A lone lysine sits on a strand at this binding site, a positive charge right beside a greasy patch of phenylalanine and leucine. It belongs to a cupin type-2 domain-containing protein from Bacillales, and our binder is an antibody Fv. Every structure and outcome here comes from computer prediction, with nothing measured at the bench.

The target, which may be one domain of the protein: MKKQKLTDFVEYNKERFTKHVIFNEGDSTVFVLNFEPGQSLPAHKHPGANVYLLVLQGQGVFSINQEQIDVVKDDVVFCPGDEEMAFTNNGKTNASLYVMLAKDGKNA

The starting Fv: VH: QVQLVQSGAEVKKPGSSVKVSCKASGYDFTYYQMNWVRQAPGQGLEWMGEIWPADGVAYYNEKFKAKATITADKSTSTAYMELSSLRSEDTAVYYCARQRGFFNDALDYWGQGTTVTVSS VL: DIQMTQSPSSLSASVGDRVTITCRASQDIYEELNWYQQKPGKAPKLLIYYAYKLESGVPSRFSGSGSGTDFTFTISSLQPEDIATYFCQQSYSGPYTFGGGTKVEIK

Here is the predicted structure of the unmutated complex.
């Protein structure tokens, strides 16, 4: 059994967004992504995994399969691993995302 | 299968430049960051920087920011690193290495290395 | 920058011996530490990621442990093919620095 404090993984960097792994247990990875205003997560996929995320603070816009989705604190998002996603902190304050990559259950 | 094949060894004069290539195959080039790592003769490994091929944005170790330019060409699945104003201390083996996952920063596949020798 | 102090810098052991290498970070890096093997004239090869996770195809005699600032890499029973230099690397915060390496030889 492991316990961590979320604030220990919230760190912002002027050069690029940060990512910090909280848990890497079994087939699941849990991490935090942290974005200063204007920083972006480029388009990508997560083959073999589903993405569950919570906006911990701040705001931004997701692009999921070319559709734009505005998010704010406490919004939750689900994205299958075979769908392309990107994120931009388009606001004036820092943003942080709590993310879980969970194996999609189709692969042993 | 994932392969990273680098361009051949280079012998260069001080003050010149060199561009090392890293051709990727066996995976979707745009979904994995590419990293560059230096190993001077008889020395350890130094992380130089990475590039996000999806948007072409590179991030550098400050030590190498004025020395190296990292780029990627999505159409050919090739990453490049150009070293400018070469000096003898730039003599090293330069590796490209793929990030294991978009959010898994371990370097799971490495190119064979490119030896750059700078001699007057 | 996060400094990674790796020890010993070299060691010599017999086939079948247990080999232990340590790596210490200058600050808390949690479990974001990787171990690589580099054989002479070859590129490094990833053995362990996230401090303890064995990369696919890596023999089970290799293991890693630790969190925070102190990390250990172990070869439970040294084999002749394990002659190499081993490097730790933190991947918590850029620049993603490596330890100085540990050269492992057969005595």
């Amino acid at each position: 059994m492991k316990k961590q404090k979320l604030t220990d993984f919230v760190e912002y960097n002027k050069e690029r967004f940060t990512k910090h792994v909280i848990f890497n247990e079994g087939d699941s990875t849990v991490f935090v992504l942290n974005f200063e205003p204007g920083q972006s997560l480029p388009a990508h996929k997560h083959p073999g995994a589903n993405v569950y995320l919570l906006v911990l603070q701040g705001q931004g816009v997701f692009s999921i399969n070319q559709e734009q989705i505005d998010v704010v604190k406490d919004d939750v998002v689900f994205c299958p691993g075979d769908e392309e996603m990107a994120f931009t902190n388009n606001g004036k304050t820092n943003a942080s995302l709590y993310v879980m990559l969970a194996k999609d259950g189709k692969n042993a | 299968q994932v392969q990273l094949v680098q361009s051949g060894a280079e012998v260069k004069k001080p003050g010149s430049s060199v561009k090392v290539s890293c051709k990727a195959s066996g995976y979707d080039f745009t979904y994995y960051q590419m990293n560059w790592v230096r190993q001077a003769p008889g020395q350890g490994l130094e992380w130089m920087g990475e590039i996000w091929p999806a948007d072409g944005v590179a991030y550098y170790n400050e030590k190498f920011k004025a020395k190296a330019t990292i780029t990627a060409d999505k159409s050919t699945s090739t990453a490049y690193m150009e070293l400018s104003s070469l000096r003898s201390e730039d003599t090293a083996v330069y590796y490209c290495a793929r990030q294991r996952g978009f959010f898994n920063d371990a370097l799971d596949y490495w190119g064979q290395g490119t030896t750059v020798t700078v001699s007057s | 920058d996060i400094q990674m102090t790796q020890s010993p810098s070299s060691l010599s052991a017999s086939v079948g011996d247990r080999v232990t290498i340590t790596c210490r970070a200058s600050q808390d890096i949690y479990e974001e530490l990787n171990w690589y093997q580099q054989k002479p004239g070859k590129a490094p090869k990833l053995l362990i990621y996230y401090a303890y996770k064995l990369e696919s195809g890596v023999p089970s005699r290799f293991s890693g442990s630790g969190s925070g600032t102190d990390f250990t890499f172990t070869i439970s029973s040294l084999q002749p093919e394990d002659i190499a230099t081993y490097f730790c690397q933190q991947s918590y915060s850029g620049p993603y620095t490596f330890g100085g390496g540990t050269k492992v030889e057969i005595k």

Numbering runs sequentially along each chain, with no antibody scheme applied. Each round mutates the running best and is compared with it.

## Round 1: Two tyrosines

Heavy-chain Tyr31Asp and light-chain Tyr96Gly together improve predicted binding. In CDR-H1, the tyrosine lies against target His44 and Lys45 and hydrogen-bonds to Glu84, whereas the aspartate touches Pro47. In CDR-L3, the glycine gives up a hydrogen bond to target Arg16.

Meanwhile, heavy-chain Trp52 gains target Leu41 and His44, and heavy-chain Phe102 loses Leu41 and Pro42. Removing bulk may let CDR-H2 settle closer, though neither mutation can be credited alone. Both carry forward.

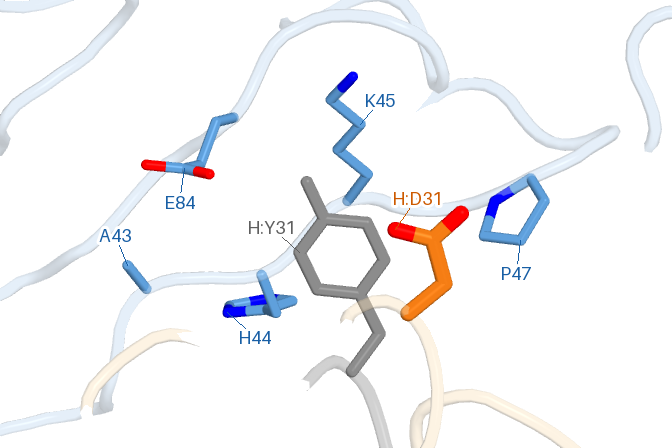
Heavy-chain Tyr31Asp near target His44, Lys45, Pro47 and Glu84, with the old side chain gray, the new one orange and the target's residues blue. The close-ups each come from a single predicted structure, whose polar contacts are dashed; the text counts only contacts that most of the models share.

## Round 2: An aspartate and a tyrosine

With heavy-chain Asp105Gly and light-chain Tyr52Met, the design scores below the running best. The CDR-H3 aspartate forms a salt bridge with target Lys19, the lysine beside the greasy patch, and the CDR-L2 tyrosine hydrogen-bonds to target Glu25. Neither replacement holds a lasting contact. Glycine has no charge and methionine no hydroxyl, so either loss could be the cost.

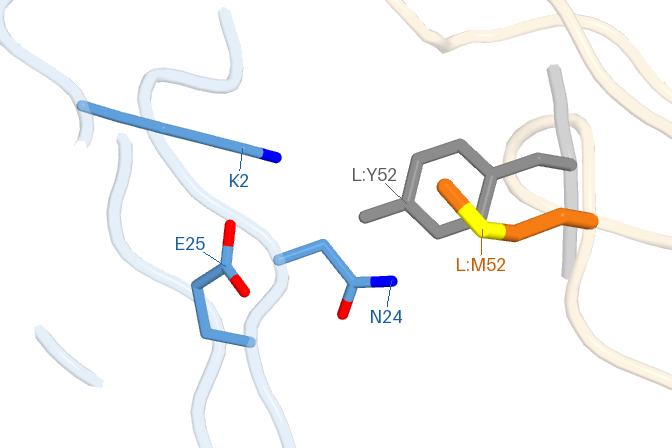
Light-chain Tyr52Met with target Lys2, Asn24 and Glu25.

## Round 3: Aspartate and proline

Heavy-chain Tyr59Asp with light-chain Tyr92Pro is predicted to weaken binding sharply. The CDR-H2 tyrosine rests against target Arg16 and Phe17, while the aspartate makes only a salt bridge to Arg16. In CDR-L3, proline merely grazes target His20, where tyrosine sat snugly. An exposed ion pair may be poor compensation for lost ring contacts, and proline could also distort its loop.

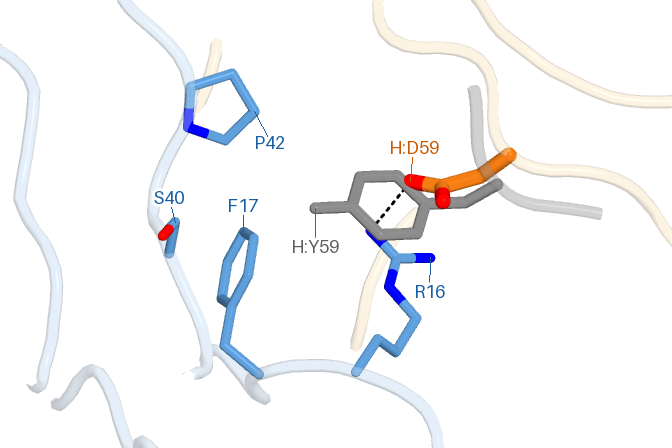
Heavy-chain Tyr59Asp with target Arg16, Phe17, Ser40 and Pro42.

## Round 4: CDR-H3 and CDR-L2

Predicted binding is essentially unchanged by heavy-chain Phe102Tyr and light-chain Tyr50Asp. The CDR-H3 ring trades target His44 for Pro47. In CDR-L2, a tyrosine leaning on target Val21 and Asn24 becomes an aspartate hydrogen-bonded to Asn24. Each swaps one kind of contact for another, which may explain the draw. The running best stands.

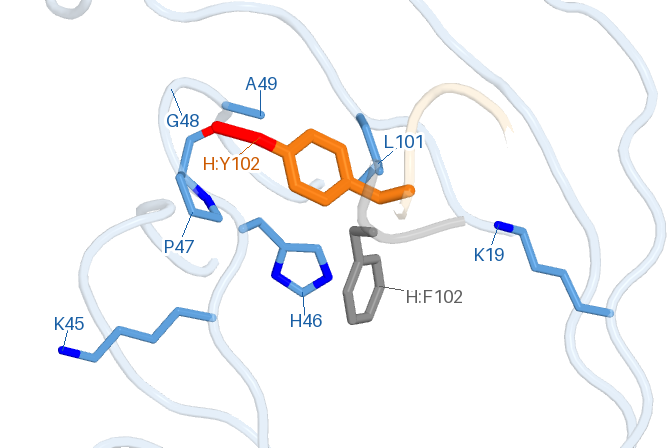
Heavy-chain Phe102Tyr among target Lys19, Lys45, His46, Pro47 and Leu101.

## Round 5: Two greasier side chains

Light-chain Glu32Leu and Tyr92Phe give a design that is inferior by the score. The CDR-L1 glutamate makes a salt bridge to target Lys19 and a hydrogen bond to the backbone of Val21. Leucine still touches Val21 but can make neither polar bond. The new phenylalanine meets target His20 through a backbone hydrogen bond, in place of the tyrosine's close fit. Losing the acid is a plausible cause, though it is not isolated.

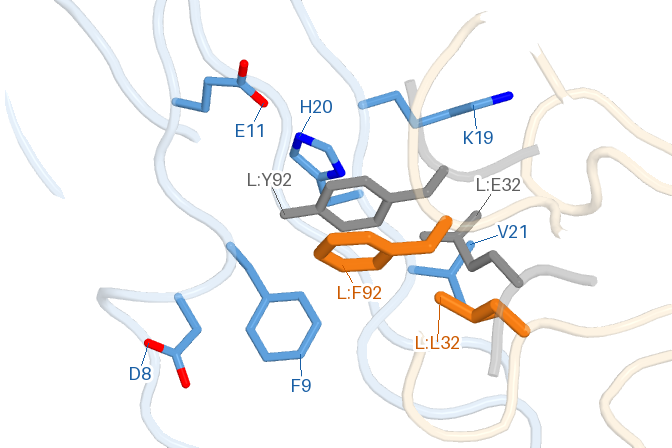
Light-chain Tyr92Phe and Glu32Leu with target Phe9, Lys19, His20 and Val21.

## Round 6: Threonine and leucine

Heavy-chain Tyr59Thr and Phe102Leu score far below the running best. Leucine keeps the phenylalanine's contact with target His44, but threonine only brushes Arg16 and misses Phe17. Nearby, heavy-chain Ala54 and Asp55 both let go of target Ala43. The short threonine looks the likelier culprit, perhaps because the tyrosine helps seat the whole of CDR-H2.

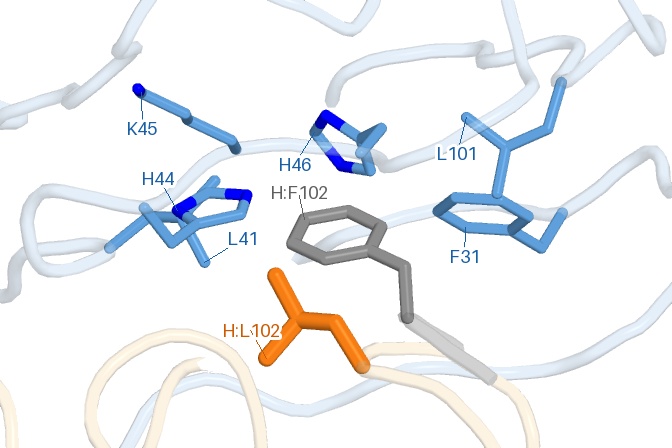
Heavy-chain Phe102Leu among target Phe31, Leu41, His44, His46 and Leu101.

## Round 7: Neighbors in CDR-H2

The pairing of heavy-chain Ala54Ser and Asp55Ala is predicted to strengthen binding. Serine exchanges the alanine's contact with target Ala43 for a hydrogen bond to Glu84. The new alanine stays against target Pro42, without the aspartate's hydrogen bond to the Ala43 backbone. Offering Glu84 a hydroxyl could help, as could removing a negative charge from its neighborhood. Both mutations join the running best.

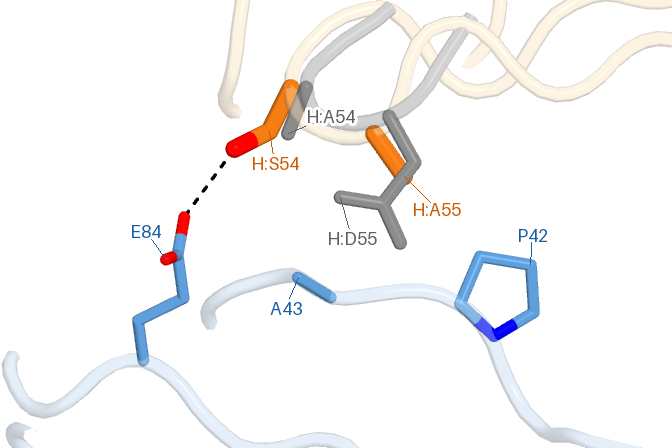
Heavy-chain Asp55Ala and Ala54Ser with target Pro42, Ala43 and Glu84.

## Round 8: Glycine and proline

Predicted binding is greatly reduced by heavy-chain Asp31Gly and Tyr59Pro. Glycine keeps only a faint touch on target Pro47. The tyrosine by now spans target Arg16, Phe17 and Pro42, and proline hardly reaches even Arg16. The salt bridge from heavy-chain Glu50 to that arginine also disappears, suggesting that the ring helps hold Arg16 in place.

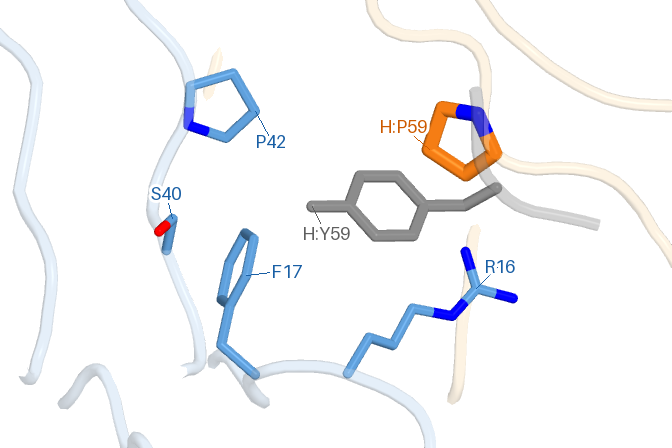
Heavy-chain Tyr59Pro with target Arg16, Phe17, Ser40 and Pro42.

## Round 9: A hydroxyl and an amide

Heavy-chain Phe102Tyr and light-chain Glu31Gln score about level with the running best. The CDR-H3 ring keeps target His44 and drops Lys45. In CDR-L1, neutral glutamine gives up the salt bridge to target Lys2. That ion pair seems to count for little, perhaps because water competes for it. Neither mutation is kept.

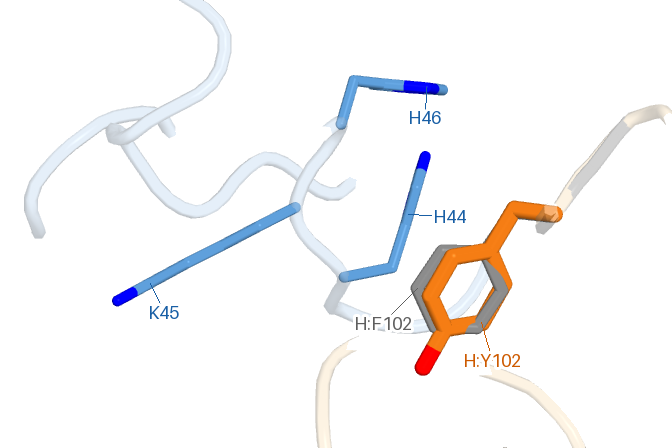
Heavy-chain Phe102Tyr beside target His44, Lys45 and His46.

## Round 10: Two light-chain rings

Light-chain Tyr30Phe and Tyr92Ile leave predicted binding much as it was. In CDR-L1, phenylalanine sits against target Phe9 just as tyrosine does, so the hydroxyl appears dispensable. Isoleucine keeps side-chain contact with target His20 but loses a backbone hydrogen bond to it. Next door, light-chain Ser93 gains one to the backbone of target Lys19, which may compensate. The running best is retained.

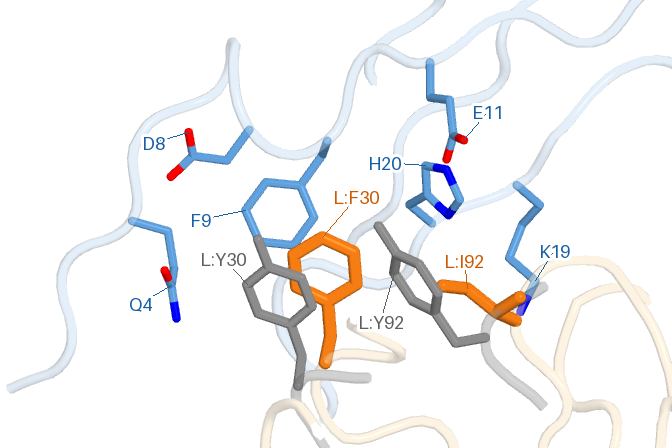
Light-chain Tyr92Ile and Tyr30Phe with target Asp8, Phe9, Lys19 and His20.

## Round 11: Asparagine and arginine

After heavy-chain Tyr59Asn and Phe103Arg, predicted binding is reduced. The CDR-H3 phenylalanine fills a pocket lined by target Lys19, Phe31, Leu33, Leu41, His44, His46 and Leu101. Arginine makes only glancing contacts, as might be expected of a positive charge offered to a greasy hollow beside a lysine. Asparagine, for its part, loses the tyrosine's hold on target Arg16, Phe17 and Pro42, and the heavy-chain Glu50 salt bridge breaks again. Either mutation could account for the drop.

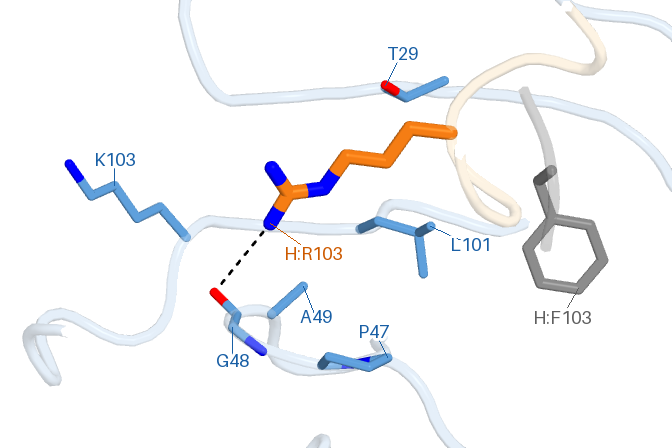
Heavy-chain Phe103Arg, with the old binder laid onto the new pose, near target Thr29, Pro47, Ala49, Leu101 and Lys103.

## Round 12: Framework and CDR-L3

Light-chain Tyr49Asp plus Tyr92Gly is predicted to weaken binding. The framework tyrosine only skims target Asn24, and the aspartate makes no stable contact. Glycine preserves the backbone hydrogen bond to target His20 but has no side chain to lay against it. Set beside the tolerated isoleucine, this suggests that bulk is useful there, although the framework mutation may also disturb nearby loops.

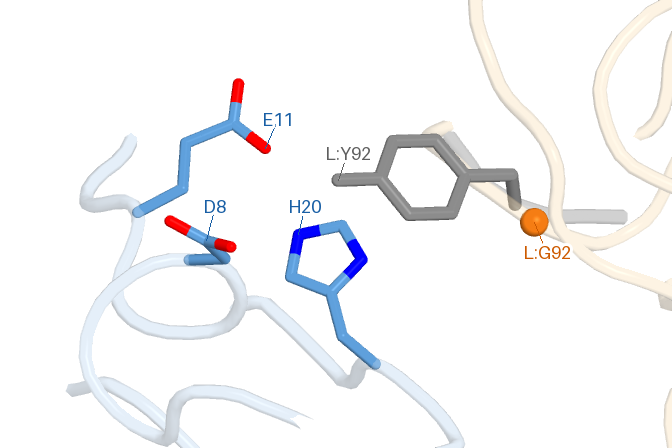
Light-chain Tyr92Gly with target Asp8, Glu11 and His20.

## Round 13: Alanine and histidine

Heavy-chain Ser54Ala and light-chain Tyr30His make no real difference to the score. Histidine is another flat ring, and it keeps the contact with target Phe9. Going back to alanine removes the hydrogen bond to target Glu84 at no evident cost. That hints that heavy-chain Asp55Ala mattered more in round 7, though the histidine could be masking a loss. The serine and tyrosine stay.

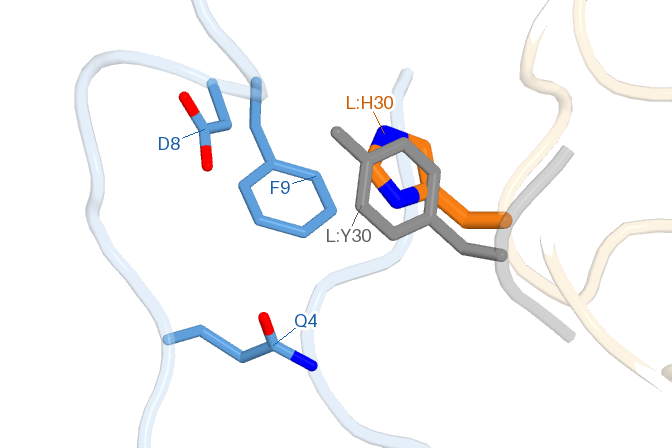
Light-chain Tyr30His with target Gln4, Asp8 and Phe9.

## Round 14: Both CDR3 loops

Heavy-chain Arg100Asp with light-chain Gly94Ala is superior by the score. Alanine adds a methyl group against target Arg16, where glycine had no firm contact. Neither the old arginine nor the new aspartate steadily touches the target, so direct contacts cannot explain any effect of that charge reversal.

CDR-H3 does rearrange, however. Heavy-chain Phe103 gains target Ser28 and Ala49, plus a backbone hydrogen bond to Asn24, while heavy-chain Phe102 now occupies the pocket by target Phe31 and Leu33. The aspartate may reshape the loop, or simply suit a lysine-rich surface. Both mutations carry forward.

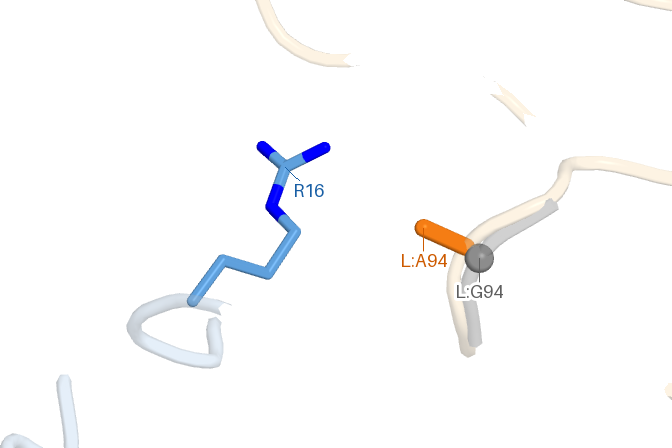
Light-chain Gly94Ala beside target Arg16.

## Round 15: Tryptophan and tyrosine

The variant with heavy-chain Trp52His and light-chain Tyr92Asn scores below the running best. The CDR-H2 tryptophan stretches across target Phe17, Leu41, Pro42 and His44, while the smaller histidine reaches only Pro42. Asparagine keeps the backbone hydrogen bond to target His20 but loses the side-chain contact. Both mutations cover less of the target, which probably explains the decline.

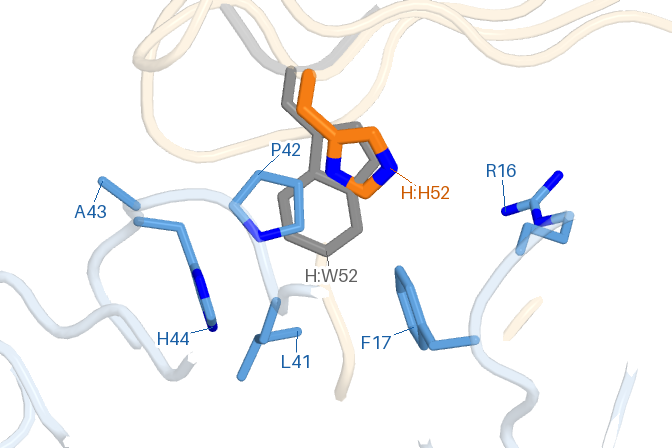
Heavy-chain Trp52His with target Phe17, Leu41, Pro42 and His44.

## What this target wants

The overall best is the round 14 design, which scores far above the start and has a confidently predicted interface. It carries heavy-chain Tyr31Asp, Ala54Ser, Asp55Ala and Arg100Asp, with light-chain Gly94Ala and Tyr96Gly.

Its sequence: VH: QVQLVQSGAEVKKPGSSVKVSCKASGYDFTDYQMNWVRQAPGQGLEWMGEIWPSAGVAYYNEKFKAKATITADKSTSTAYMELSSLRSEDTAVYYCARQDGFFNDALDYWGQGTTVTVSS VL: DIQMTQSPSSLSASVGDRVTITCRASQDIYEELNWYQQKPGKAPKLLIYYAYKLESGVPSRFSGSGSGTDFTFTISSLQPEDIATYFCQQSYSAPGTFGGGTKVEIK

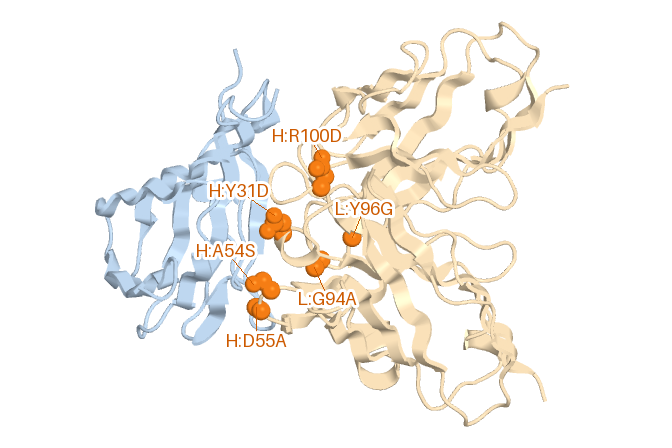
The whole final complex, with the target pale blue, the binder pale orange and the side chains that differ from the start as orange spheres.

Mutations came in pairs, so lessons about single positions are inferences. The predictions favor an aromatic core on the heavy chain: Trp52 and Tyr59 over the target's Arg16, Phe17 and Pro42, and Phe102 and Phe103 in and beside the greasy pocket. Every design that replaces heavy-chain Tyr59 scores lower, usually by a lot.

They also favor acids around that core: heavy-chain Asp105 for target Lys19, heavy-chain Glu50 for target Arg16, and light-chain Glu32 for the backbone of target Val21. Light-chain position 92 seems to need a substantial side chain against target His20, while tyrosine, phenylalanine or histidine will do at light-chain 30. Small residues suit heavy-chain 55 and light-chain 94 and 96.

By these predictions, the things to avoid are shrinking the central rings, putting arginine at the pocket, and stripping acids from around target Lys19.